Engineer: The target is the Halocyanin domain protein from Halobacteriales: MLAATGSAVAAALAGCLGGGGPSATSDDWEYLEDGPDYGGWFDDTGNFEGTVDWTGRDSVTIDVGAGDDGRLFAPPAVRVDAGTTITWEWSGAGGPHNVVAEDGSFDSGSSTASGDATYEYTPESTGTYRYVCVPHESMGMVGAVDVV

The starting minibinder is: MEETKKKIKEILDKLEELVEKVFETKKKEEYEKEYKKYVKEIVKLTKDKKFLAYLYDAYGYFLSLDPNLPPDSEDNPALKEWKENIEKLRKLVE

Co-folded model of the target and the binder:
């Protein structure tokens, strides 16, 4: 395959590795029209645009350390079916992060700044689960999983 | 102003004492609640965004500590990063 300009374009796209994490948003996300009301939970979360509809999938991935400062979950709010495996993938940007549900239902443990870290959780009970990066919660690094 | 900076320095001293206890006892979870309390106390004393960013990163590195590593080990990167963030905080209140 001739990929000379494609390789240069791929290298140019990879050039954003210097400062921030992966993109805080995606054009591929479809948002619920009638998603949960989070009651101000995302007021300081700059990439919140609603709840991404990921129902019907076996597995989904959320980036940890997204955005220009690397201090966002992307997407920050998702709806999944019970039984969907959610994988959080650390970008290595924005300092040390973890994933901790407010009600204790999931907890990735110690925070890490590693770009190789992952954490998986498969929710089995319906409900809306709010979670945070504990050290960066006050900076708006929060998320939610709406399980139907 | 000077009283606020002095108070912050005293709290930073207490954070250093907690980190020492983590390695002396080889236990981190027993000190996490108290560490968080001190972070909240500092947040009440300053709204400086640059200061708060270093404070929250230090909190993240505290949560990253492996209490079984020697505190003087060259292979203790979370403690190294924690110390670097504390140094930046101290410079901002000198």
């Amino acid at each position: 395959m001739l990929a000379a300009t494609g390789s240069a374009v791929a290298a140019a796209l990879a050039g954003c590795l210097g400062g921030g994490g992966p993109s805080a948003t995606s054009d591929d996300w479809e948002y619920l029209e009638d998603g949960p009301d989070y009651g101000g939970w995302f007021d300081d979360t700059g990439n919140f645009e609603g709840t991404v509809d990921w129902t019907g999938r076996d597995s989904v991935t959320i980036d940890v350390g997204a955005g220009d400062d690397g201090r966002l979950f992307a997407p920050p709010a998702v709806r999944v079916d019970a039984g969907t495996t959610i994988t959080w993938e650390w970008s290595g940007a924005g300092g040390p992060h973890n994933v901790v549900a407010e009600d204790g239902s999931f907890d990735s443990g110690s925070s890490t700044a590693s770009g190789d870290a992952t954490y998986e959780y498969t929710p089995e009970s319906t409900g809306t689960y709010r979670y945070v990066c504990v050290p960066h919660e006050s900076m708006g690094m929060v998320g939610a999983v709406d399980v139907v | 102003m000077e009283e606020t900076k002095k108070k912050i320095k005293e709290i930073l001293d207490k954070l250093e004492e907690l980190v020492e206890k983590v390695f002396e006892t080889k236990k981190k979870e027993e000190y996490e609640k108290e560490y968080k309390k001190y972070v909240k106390e500092i947040v009440k004393l300053t709204k400086d965004k640059k200061f708060l960013a270093y404070l929250y990163d230090a909190y993240g590195y505290f949560l990253s500590l492996d209490p079984n590593l020697p505190p003087d080990s060259e292979d203790n990167p979370a403690l190294k990063e924690w110390k670097e963030n504390i140094e930046k905080l101290r410079k901002l209140v000198e």

Analyst: The structures here are all modeled, and every effect on binding is a prediction drawn from them, not a measurement.

Engineer: What happens with Y56N and G60M, both in the binder's third helix?

Analyst: The pair is predicted to impair binding severely. Y56 rests against the target's S138 and M139, while G60 makes a backbone hydrogen bond to the target's S111. The candidate has no reliable pose, so I can only infer that asparagine covers too little surface or that methionine crowds the space glycine leaves open.

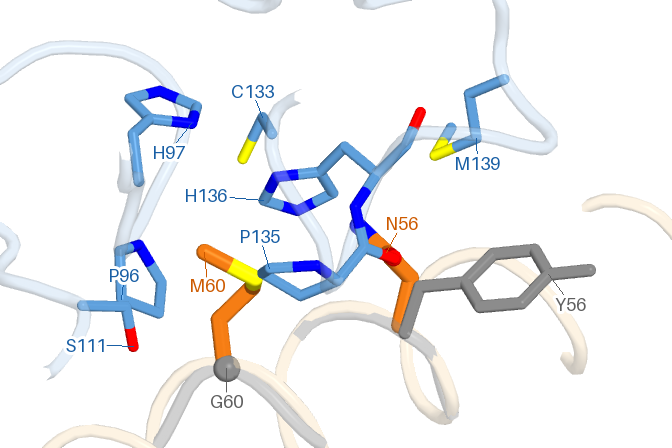
Y56N and G60M laid onto the template's pose near target S111, P135 and M139, with old side chains gray, new ones orange and target residues blue. Here and below, any dashes link polar atoms that lie close in one sampled model; the discussion ignores those that don't recur across predictions.

Engineer: How about K28Y, in the second helix, with L63K in the third?

Analyst: Predicted affinity decreases sharply, and the binder's placement becomes uncertain. In the template, K28 hydrogen-bonds to target S110, and L63 lies against target V134 and P135 while bonding to S110 through backbone. Tyrosine may not reproduce lysine's flexible reach, and lysine brings charge to a nonpolar patch. Either could be responsible.

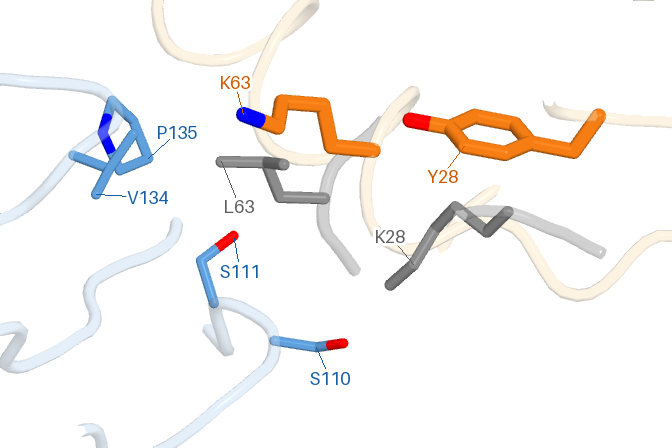
K28Y and L63K beside target S110, S111, V134 and P135.

Engineer: And Y61F with L63F?

Analyst: That ranks far worse, with no dependable pose. Y61 normally sits against the target's P96 and A113, and phenylalanine keeps its ring but drops the hydroxyl. At 63, a rigid ring may fit less well than leucine's branched chain, though the two effects can't be separated.

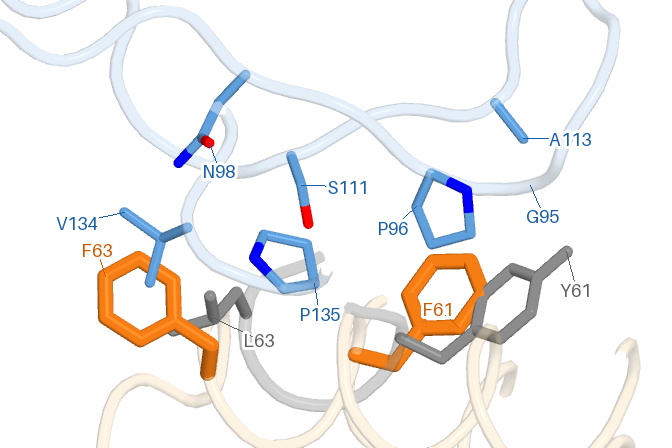
Y61F and L63F near target P96, A113, V134 and P135.

Engineer: What do D57S and Y59K do, on the same helix?

Analyst: They are expected to reduce affinity greatly. D57 forms a salt bridge with target R71 and a hydrogen bond with target H136, and Y59 covers target V134 and P135. The candidate finds no convincing pose, plausibly because it gives up both a charge pair and an aromatic surface.

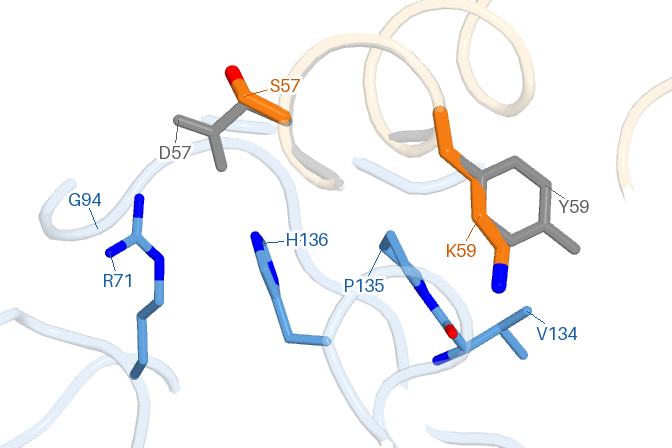
D57S and Y59K laid onto the template's pose by target R71, V134, P135 and H136.

Engineer: Suppose we take Y56L and G60I.

Analyst: The calculation strongly disfavors them, and again the pose is unresolved. Leucine is hydrophobic but lacks tyrosine's broad face for the target's S138 and M139. Isoleucine adds branched bulk where the helix runs close to the target, which may hold the chains apart.

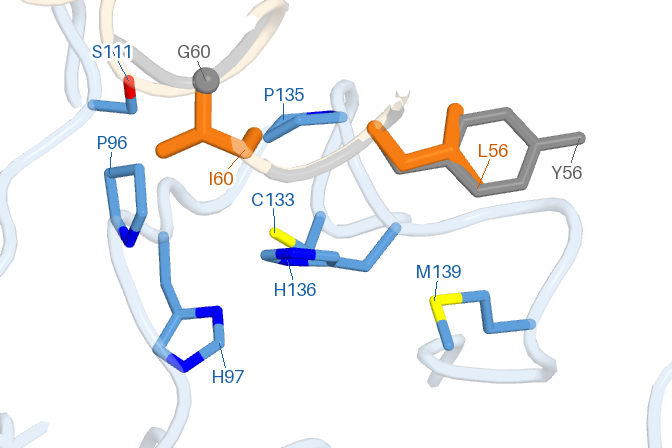
Y56L and G60I laid onto the template's pose near target S111, P135 and M139.

Engineer: What about E16D, in the first helix, with Y61W?

Analyst: This candidate is predicted to improve binding and becomes the template. Neither residue at 16 keeps a steady contact with the target. W61 meets target P96 and A113 as tyrosine did, and its larger ring system may cover them better. That makes it the likelier contributor, although neither swap is isolated.

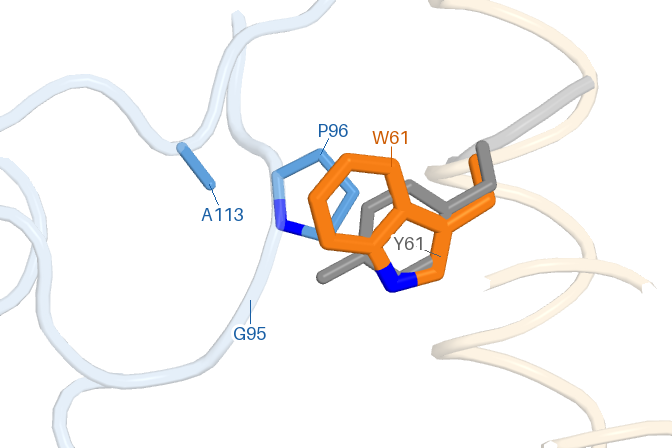
Y61W against target G95, P96 and A113.

Engineer: And K28R by itself?

Analyst: Predicted affinity increases, so R28 joins the template. Arginine keeps lysine's hydrogen bond to target S110, and binder L63 gains a backbone-to-backbone hydrogen bond with target S111. The longer side chain, with its several donors, may help seat that loop against the binder.

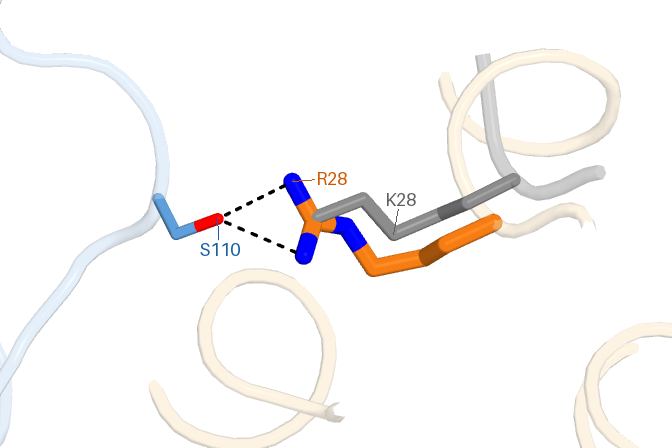
K28R next to target S110.

Engineer: How do A53I and S64A fare in the third helix?

Analyst: The calculation favors them, and both carry forward. A53 only grazes target M139, while isoleucine brushes both M139 and R71. At 64, a backbone hydrogen bond to target S111 gives way to alanine nestling against that residue, and binder G60 also loses its bond to S111. A closer nonpolar fit may outweigh those losses, but neither swap can take sole credit.

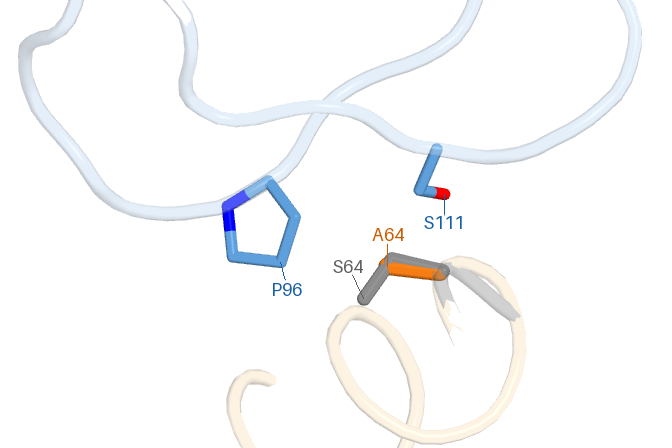
S64A beside target P96 and S111.

Engineer: What does Y59R do alone?

Analyst: It ranks worse than the template. Tyrosine contacts both V134 and P135 on the target, whereas arginine keeps only P135, and binder L63 loses its own contact with that proline. A flat ring seems to suit this nonpolar patch better than a flexible, charged chain.

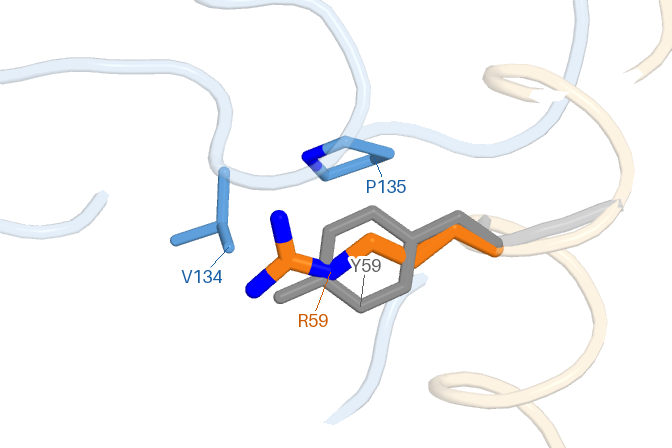
Y59R near target V134 and P135, with the old binder laid onto the new pose.

Engineer: And I53D?

Analyst: It is expected to reduce affinity. Aspartate replaces isoleucine's light contacts with a salt bridge to target R71, so the contacts alone don't explain the result. Perhaps the bridge fails to repay the cost of shedding water, especially as binder D57 already pairs with that arginine in the template.

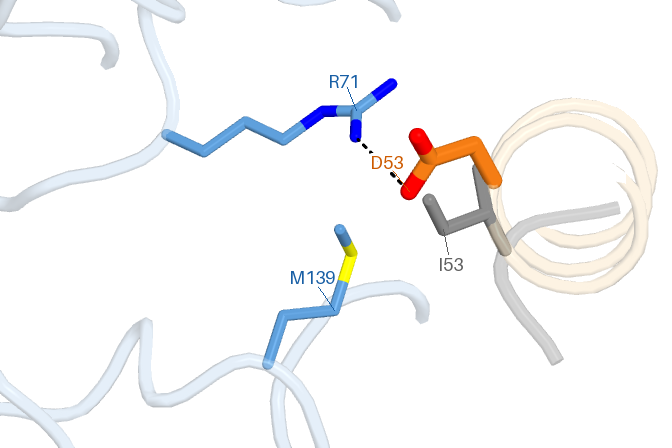
I53D near target R71 and M139.

Engineer: What if R28K comes with I53K?

Analyst: Predicted affinity falls steeply. K28 still hydrogen-bonds to target S110, but K53 presses against target R71, bringing two positive charges together. Repulsion probably contributes, and so may the return to lysine at 28, which ranked below arginine earlier.

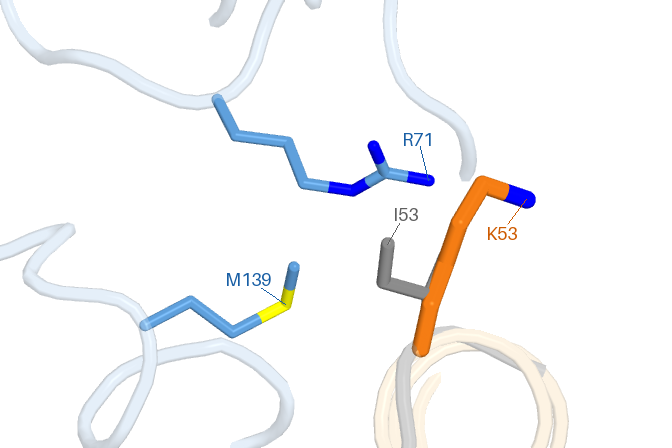
I53K alongside target R71 and M139.

Engineer: How about G60V and W61Y?

Analyst: They rank far worse and leave no trustworthy pose. G60 now lightly touches the target's P96, S111 and P135, so valine may have little room. Tyrosine at 61 offers target P96 and A113 a smaller ring, but earlier templates hold a pose with it. That points toward valine, although 60 is never changed alone.

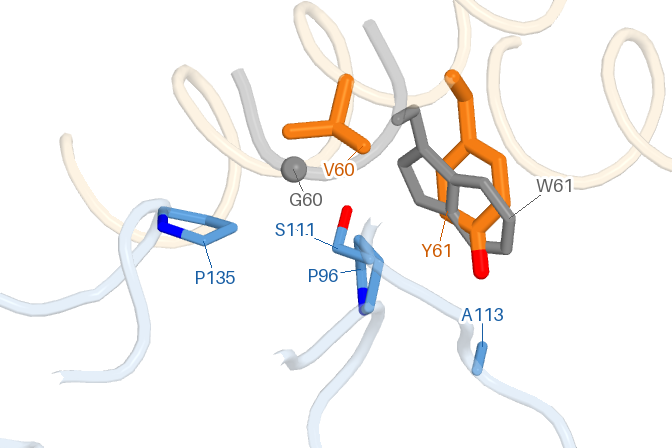
G60V and W61Y among target P96, S111, A113 and P135.

Engineer: What comes of D57N with Y59E?

Analyst: The pair is predicted to impair binding greatly, with no settled placement. Asparagine has aspartate's shape but lacks the charge for a salt bridge to target R71. Glutamate, meanwhile, replaces the ring over target V134 and P135 with a charged group. Both are plausible causes.

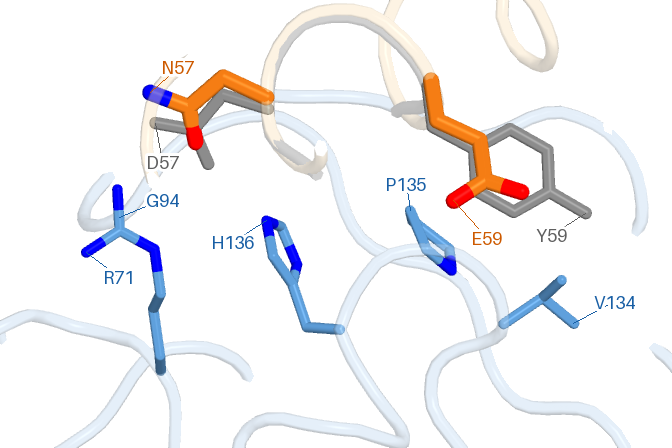
D57N and Y59E laid onto the template's pose by target R71, V134, P135 and H136.

Engineer: And L63A with A64L?

Analyst: These swaps are heavily disfavored by the calculation, and the pose is uncertain. They move leucine just one position, but that turns it roughly a hundred degrees around the helix. Alanine at 63 probably leaves target V134 and P135 less covered, while leucine at 64 may crowd target S111.

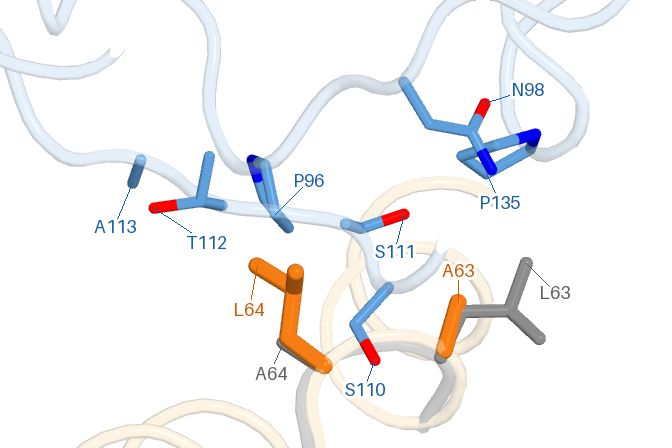
L63A and A64L laid onto the template's pose near target P96, S111 and P135.

Engineer: What about L63E alone?

Analyst: Expected affinity drops markedly, and no reliable pose remains. Here the loss belongs to one swap. Leucine lies on target V134 and P135 and bonds to the backbone of target S111. Glutamate could in principle keep that bond, so a charge on the nonpolar patch is the likelier problem.

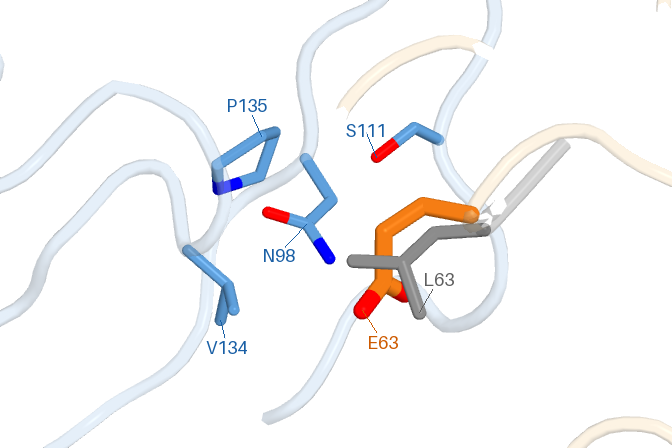
L63E near target N98, S111, V134 and P135.

Engineer: And I11L, in the first helix?

Analyst: Predicted affinity is essentially unchanged, so the template keeps I11. Neither residue has a lasting contact with the target, and the two are similar in size and hydrophobicity.

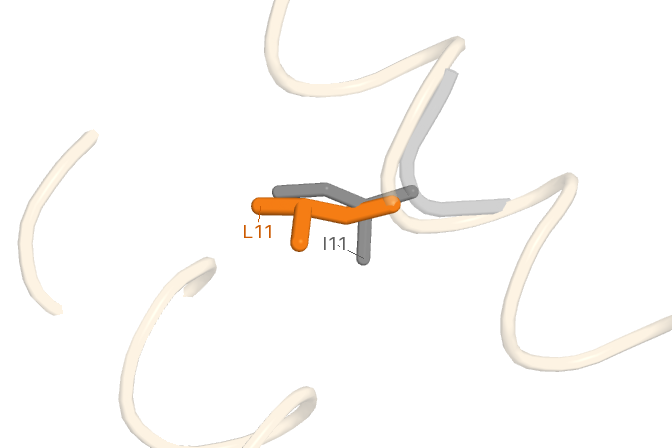
I11L, with no target residue close enough to be drawn.

Engineer: Which design comes out best overall?

Analyst: The one carrying E16D, K28R, A53I, Y61W and S64A. It ranks far better than the start, with a confidently predicted interface. Its sequence is: MEETKKKIKEILDKLDELVEKVFETKKREEYEKEYKKYVKEIVKLTKDKKFLIYLYDAYGWFLALDPNLPPDSEDNPALKEWKENIEKLRKLVE

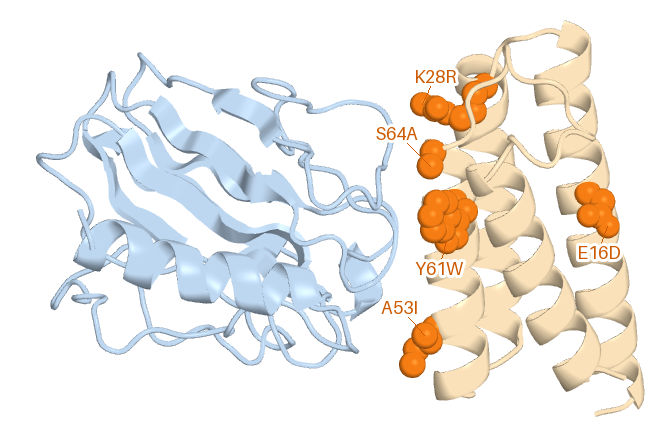
The final complex, with the target pale blue, the binder pale orange and side chains that differ from the start as orange spheres.

Engineer: So what does this target want from a binder?

Analyst: The predictions favor a helix that lays aromatic and nonpolar side chains across the target's loops. Binder Y59 and L63 cover target V134 and P135, W61 covers P96 and A113, and Y56 meets S138 and M139. For polar anchors, they favor binder D57 against target R71 and H136, and binder R28 against target S110, with the backbone of L63 bonding to target S111.

Small residues appear to suit the close approaches at binder 60 and 64, and uncharged isoleucine suits 53. The calculations argue against charge at 53, 59 or 63, even where it adds a salt bridge. They also discourage bulk at 60 or 64 and giving up Y56 or D57, though that evidence comes only from paired swaps.